Variants of a nanobody against a bacterial S23 ribosomal protein

The site considered here, on a bacterial S23 ribosomal protein, mixes two kinds of chemistry. Its helices and neighbouring loops set nonpolar methionine, leucine and isoleucine side chains among lysines, arginines and an aspartate. Covering nonpolar surface is generally favorable, while taking water away from a charge is costly unless a partner replaces it, and a binder here has to manage both at once.

The target sequence is: MKSHKDLIVYQRAMTYVKSVYDCSSTFPDSEKFGLMNQLRRAAVSIPSNIAEGAARQTKKEFVQFLYIALGSLSEVETQLELAKLLGYLKDNIILIDENSQIRRMLLKLIESLRNG

The starting nanobody, 125 residues long, is: EVQLVESGGGVVQPGGSLRLSCAASGFTLSSYLMYWYRQAAGIERELIAAIYDEGIWYYVDSVKGRFTISRDNSENTMYLQMNSLRAEDTGLYYCARHRPGKYPGDRRPEAVDSWGQGTLVTVSS

Backbone model:
């Protein structure tokens, strides 16, 4: 791997950020600096930490950043559930399913780094 | 010896469908991350789809929603169902096995240890 851009999981995380921005664009203005801002920050953190981890010298460091990305995935999942509960989203199934796919890809990458 | 044999390519009109097959021998296909690549004339091979273990798959944006990757473990065969074909889908299609020791999901051809010979898909009116 020459850069994080070579990883499928990075590309998928980048697309996911766009989807989160698209869905949160319909949140009420009262949430601009609340849930909307928090959700978007958490989403951006996912590919950002994949990229930072990939640039580190060791596999152990890479794994550390991948766990930070997993934490951000969980944060986004919770915030999408909150958005649904508060009535800002009617449906979050596609975004939750994509979150699960990215999570499983990250876990596969971590497993490879620990075993190799 | 490891072998990958693609089949199912052909000539089809825009909007048509094709199903590609990749028969694997010399290894258990379900134990490996597997890929479909395509190569249009004058362009480098492009990863278009991947299948991981149990229910994990990937598609590039240009084929997402139109192509479906799958496998049949009893036949040791991977498939690519291609629907709503467009002229830009024309090219040579390869199945590929991920190289052990490379990161899973590395999209570069260097992360492949075994290629098929390719099957040609031509989408023309």
């Amino acid at each position: 791997m020459k850069s994080h851009k070579d990883l499928i999981v990075y590309q998928r995380a980048m697309t996911y950020v766009k989807s989160v921005y698209d869905c949160s664009s319909t949140f009420p203005d009262s949430e601009k600096f609340g849930l909307m801002n928090q959700l978007r920050r958490a989403a951006v953190s996912i590919p950002s930490n994949i990229a930072e981890g990939a640039a580190r010298q060791t596999k152990k460091e890479f794994v550390q950043f991948l766990y930070i990305a997993l934490g951000s995935l969980s944060e986004v999942e919770t915030q999408l559930e909150l958005a649904k509960l508060l009535g800002y989203l009617k449906d979050n199934i596609i975004l939750i399913d994509e979150n699960s796919q990215i999570r499983r890809m990250l876990l596969k990458l971590i497993e490879s780094l620990r075993n190799g | 010896e490891v072998q990958l044999v693609e089949s199912g390519g052909g000539v089809v009109q825009p909007g048509g469908s094709l199903r590609l097959s990749c028969a694997a021998s010399g290894f258990t296909l379900s134990s490996y991350l597997m890929y479909w690549y395509r190569q249009a004339a004058g362009i480098e091979r492009e990863l278009i789809a991947a299948i991981y273990d149990e229910g994990i798959w990937y598609y590039v944006d240009s084929v997402k929603g139109r192509f479906t990757i799958s496998r049949d473990n009893s036949e040791n065969t991977m498939y690519l169902q291609m629907n709503s074909l467009r002229a830009e889908d024309t090219g040579l299609y390869y199945c590929a096995r991920h190289r052990p020791g490379k990161y899973p999901g590395d999209r570069r051809p260097e992360a492949v240890d075994s290629w098929g010979q390719g099957t040609l898909v031509t989408v023309s009116s």

Residues are numbered sequentially along each chain, not by an antibody scheme. Nothing here has been measured in the laboratory: all structures and effects on binding are computed predictions. Each mutant is made from the current lead, at first the starting nanobody, and replaces it only if it ranks higher.

Mutant 1. The predicted call on Arg108Trp is far worse. In the current lead, Arg108 of the binder's CDR3 loop lies against target Met1 and Asp6 and forms a salt bridge with the aspartate. With tryptophan there, no reliable binding arrangement emerges, so there are no new contacts to interpret. A bulky, neutral ring cannot replace the charge pair, which is a plausible cause. The starting nanobody remains the current lead.

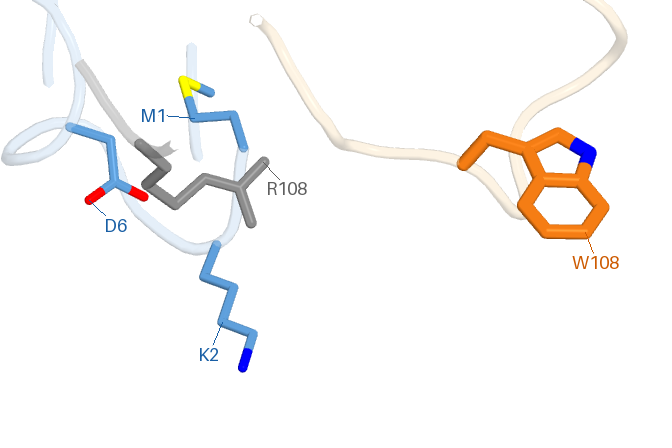
Arg108Trp is laid onto the earlier design's pose, with the old side chain in gray, the new one in orange, and target Met1, Lys2 and Asp6 in blue. Throughout, dashed lines are the polar contacts of just the one model drawn; a bond that most other predictions lack is treated as absent in the text.

Mutant 2. With Lys102Ala in place, the binder is predicted to outperform the current lead. This CDR3 lysine has no consistent partner on the target, and the alanine only grazes target Ser112, so direct contacts do not explain the gain. Removing an unpaired positive charge may help near a site rich in lysine and arginine. The edit is carried forward.

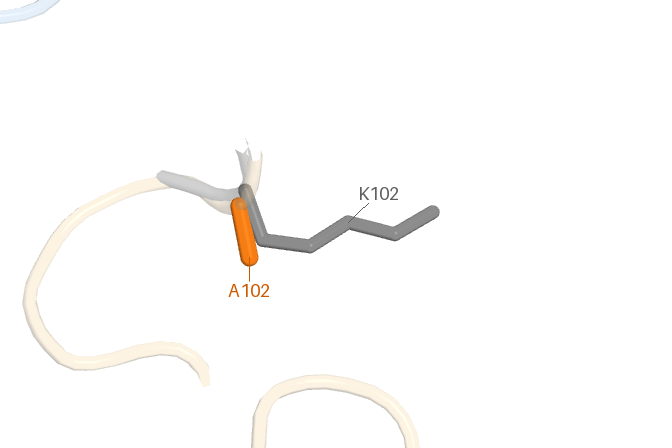
Lys102Ala is shown in close-up, with no target residue near enough to be drawn.

Mutant 3. Tyr52Phe makes predicted binding about the same. In CDR2, Tyr52 rests against target Met105, while the phenylalanine meets target Ile8 and Lys108 as well. The edit removes only a hydroxyl group, which appears dispensable here, and touching more residues brings no evident benefit. The current lead keeps its tyrosine.

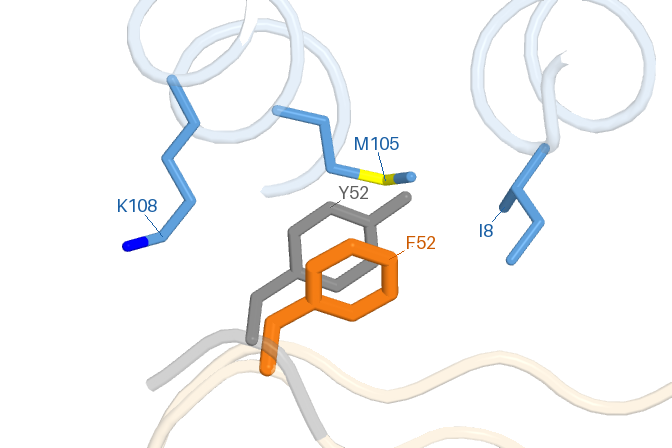
Tyr52Phe is shown with target Ile8, Met105 and Lys108.

Mutant 4. The Tyr52Val change seems to hurt modelled binding badly. Where the tyrosine lies against target Met105, the valine mutant cannot be placed on the target with confidence. Valine is nonpolar but short and branched. Since phenylalanine is tolerated, the position probably needs the reach and flat face of a ring. The edit is dropped.

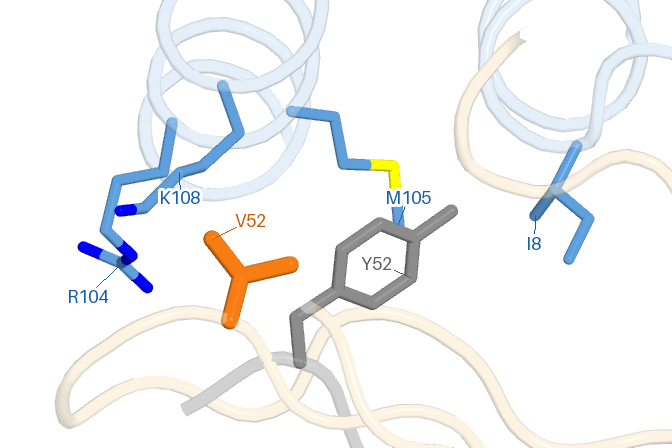
Tyr52Val is shown with target Ile8, Arg104, Met105 and Lys108.

Mutant 5. Arg108Phe greatly weakens predicted affinity for the target. It removes the CDR3 arginine that touches target Met1 and pairs with target Asp6, and the resulting complex is too uncertain to describe. A ring smaller than tryptophan also fares badly, which points toward the loss of arginine more than the size of its replacement. Arg108 stays.

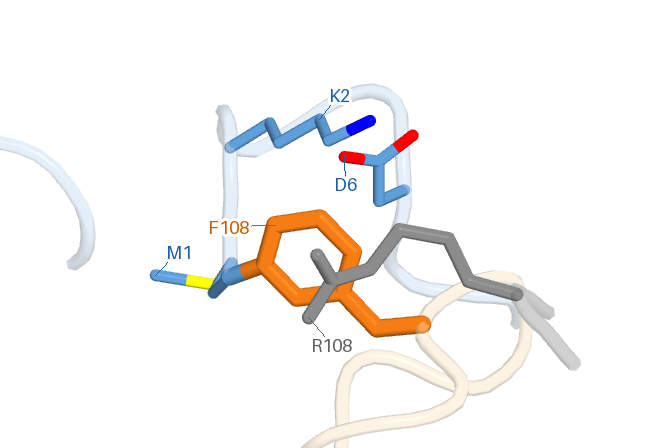
Arg108Phe is shown with target Met1, Lys2 and Asp6.

Mutant 6. In silico, Arg107Met should raise affinity for the target by a large margin. In CDR3, Arg107 makes a backbone-to-backbone hydrogen bond with target Asp6 and lies against Asp6, Ile8 and Gln11. Methionine keeps all of this and also reaches target Leu7. Elsewhere, binder Tyr52 gains contact with target Lys108, and binder Gly55 loses a backbone hydrogen bond to target Arg104. The arginine has no salt bridge to offset the cost of bringing its charge into the interface, so a flexible, neutral chain probably suits this leucine and isoleucine patch better. This mutant becomes the current lead.

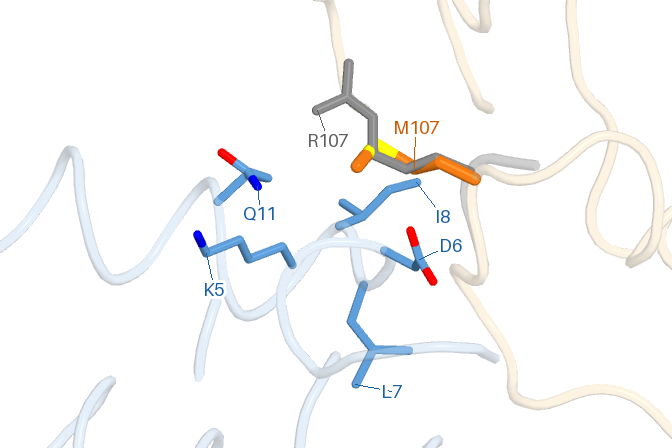
Arg107Met is shown with target Lys5, Asp6, Leu7, Ile8 and Gln11.

Mutant 7. For Arg108Phe, now beside Met107, the computed call is far worse. Arg108 in the current lead touches target Met1, Lys2 and Asp6 and forms its salt bridge with Asp6. Phenylalanine retains only the Lys2 contact. This supports the idea that a nonpolar ring cannot do the arginine's work at the target's amino terminus. The edit is not kept.

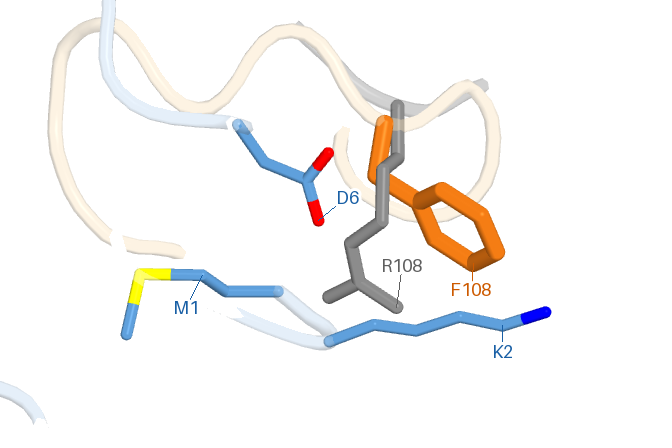
Arg108Phe appears beside target Met1, Lys2 and Asp6.

Mutant 8. With Asp106Arg in place, the binder is expected to fall far short of the current lead. In CDR3, Asp106 sits close to the like charge of target Asp6, but it also lies against target Met1 and hydrogen bonds to its backbone. Arginine gains a salt bridge with Asp6 and gives up both interactions with Met1. Binder Tyr103 and Arg108 lose touch with that methionine too. The hold on the target's first residue seems to be worth more than the new charge pair, and Asp106 is retained.

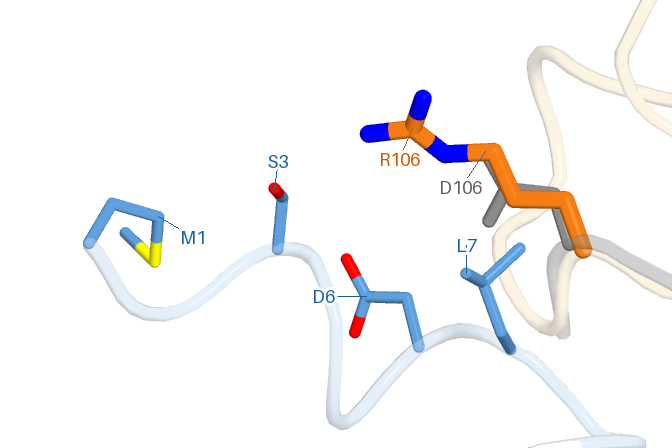
Asp106Arg is shown with target Met1, Ser3, Asp6 and Leu7.

Mutant 9. Glu54Asp makes predicted binding stronger. The CDR2 glutamate only brushes target Arg104, whereas aspartate forms salt bridges with both Arg104 and Lys108 of the target. The charge is unchanged and the side chain is one methylene shorter, so the gain probably comes from better placement of the carboxylate. The edit joins Lys102Ala and Arg107Met in the current lead.

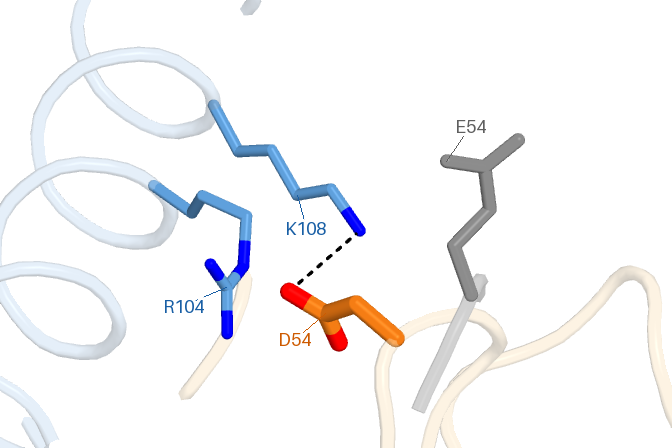
Glu54Asp is shown with target Arg104 and Lys108.

Mutant 10. The Tyr58Val change seems to hurt computed binding severely. Both side chains at this CDR2 position touch target Ile8, so the differences show up elsewhere. Binder Asp54 loses its salt bridge with target Arg104, and binder Met107 trades contact with target Leu7 for Gln11. One reading is that the large ring helps seat the whole binder, and that valine lets it shift. Tyr58 stays.

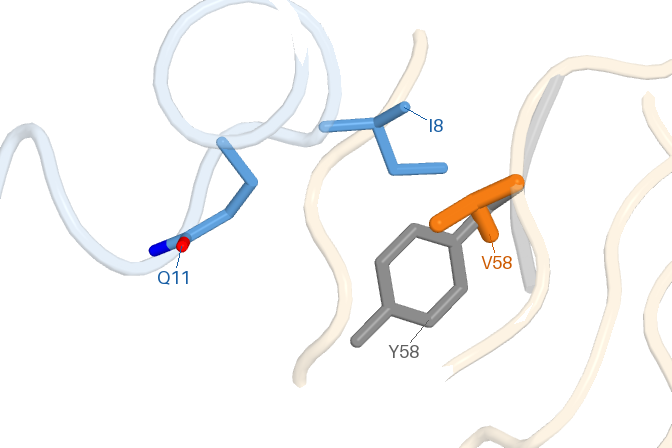
Tyr58Val is shown with target Ile8 and Gln11.

Mutant 11. Arg108Tyr weakens predicted affinity for the target. The tyrosine touches target Lys2 and hydrogen bonds to it, but the arginine's contacts with target Met1 and Asp6 are gone, including the salt bridge. Binder Met107 also slips away from target Leu7. The new hydrogen bond may offer some compensation, though apparently too little to replace the charge pair. The current lead is unchanged.

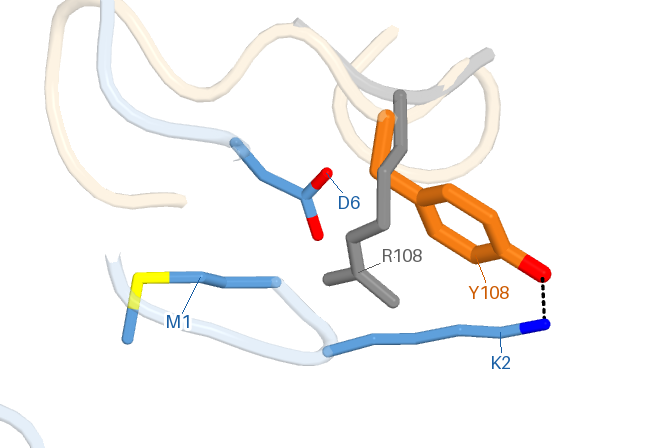
Arg108Tyr is shown with target Met1, Lys2 and Asp6.

Mutant 12. In silico, Asp54Trp should lower affinity for the target. Tryptophan at this CDR2 position spreads across target Arg104, Met105 and Lys108 and hydrogen bonds to target Gln101. In exchange, it gives up the aspartate's salt bridges with Arg104 and Lys108. This basic patch appears to reward a well-placed negative charge more than broad coverage. Asp54 is retained.

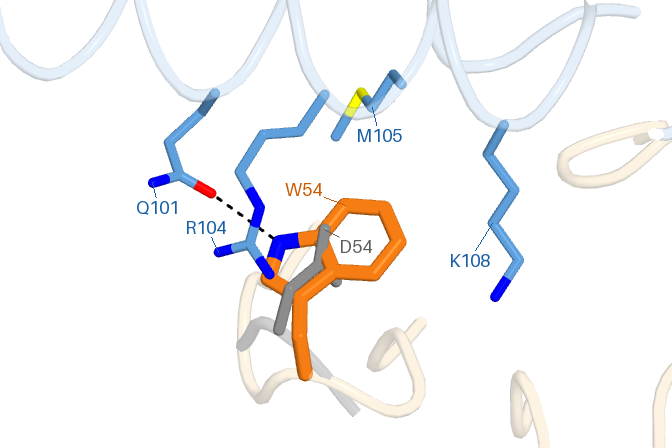
Asp54Trp is shown with target Gln101, Arg104, Met105 and Lys108.

Mutant 13. The predicted call on Tyr58Phe is no real difference. Phenylalanine rests on target Ile8, as the tyrosine does. Set beside the valine result, this suggests that the ring matters at this CDR2 position and the hydroxyl adds little. The current lead keeps Tyr58.

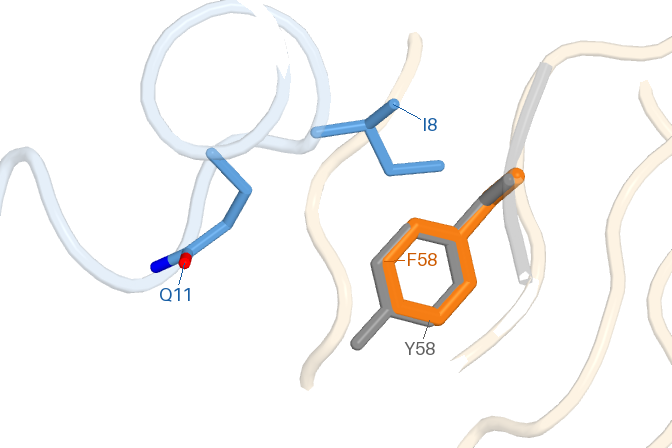
Tyr58Phe is shown with target Ile8 and Gln11.

Mutant 14. With Tyr52Phe in place, now alongside Asp54 and Met107, the binder is predicted to roughly match the current lead. Either ring lies against target Lys108, whose long side chain offers nonpolar surface below its charged tip. The contacts of this CDR2 position have shifted since mutant 3, yet the hydroxyl again seems optional. The edit is not carried forward.

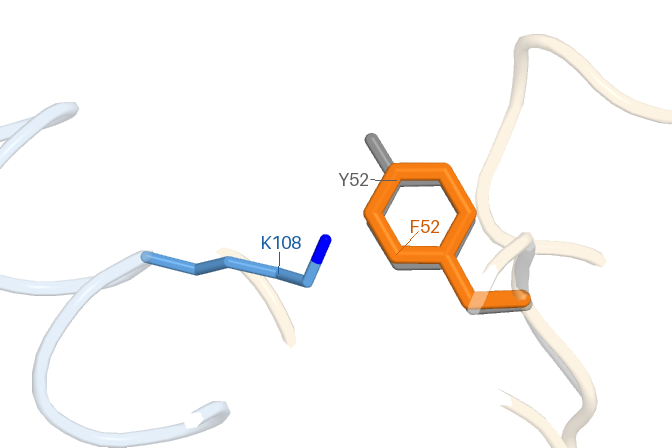
Tyr52Phe is shown with target Lys108.

Mutant 15. Tyr35Ile makes modelled binding much weaker. Tyr35, in CDR1, only skims target Ile8, and isoleucine has no lasting contact with the target. The losses spread further: binder Trp57 leaves target Ile8, and binder Asp106 loses both its packing and its hydrogen bond with target Met1. The tyrosine may therefore brace the loops that do the binding, despite its own marginal contact. The edit is dropped.

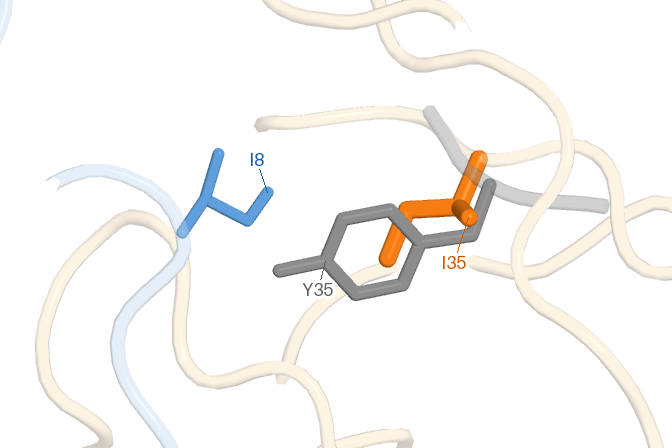
Tyr35Ile is shown with target Ile8.

The best design of the series is mutant 9, which carries Glu54Asp, Lys102Ala and Arg107Met. It ranks far above the starting nanobody, and its interface is predicted with confidence.

Its sequence is: EVQLVESGGGVVQPGGSLRLSCAASGFTLSSYLMYWYRQAAGIERELIAAIYDDGIWYYVDSVKGRFTISRDNSENTMYLQMNSLRAEDTGLYYCARHRPGAYPGDMRPEAVDSWGQGTLVTVSS

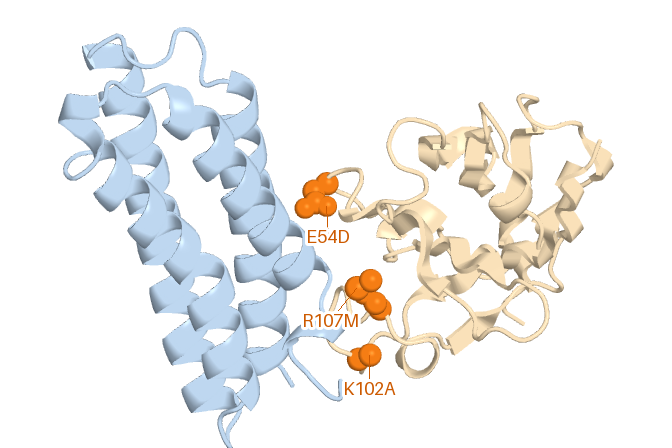
The whole final complex is shown with the target in pale blue, the binder in pale orange, and the side chains that differ from the start as orange spheres.

Against this target, the predictions favor a CDR3 that holds the amino-terminal stretch. Binder Asp106 hydrogen bonds to the backbone of target Met1, binder Arg108 pairs with target Asp6, and between them a neutral, flexible Met107 covers target Leu7 and Ile8. Alanine is preferred to lysine at binder position 102, which has little direct contact. Binder Tyr103 and Pro104 cover the nonpolar surface around target Leu109, and binder Gly105 and Trp57 engage target Ile8, although no mutant tests these four positions.

In CDR2, the predictions favor a short acidic side chain at position 54, facing target Arg104 and Lys108, and an aromatic ring, either tyrosine or phenylalanine, at positions 52 and 58. They also favor keeping Tyr35 in CDR1. They argue against shrinking these rings to branched aliphatic side chains, against trading the salt bridges of binder positions 54 and 108 for aromatic bulk, and against reversing the charge at binder position 106 at the expense of its hold on target Met1.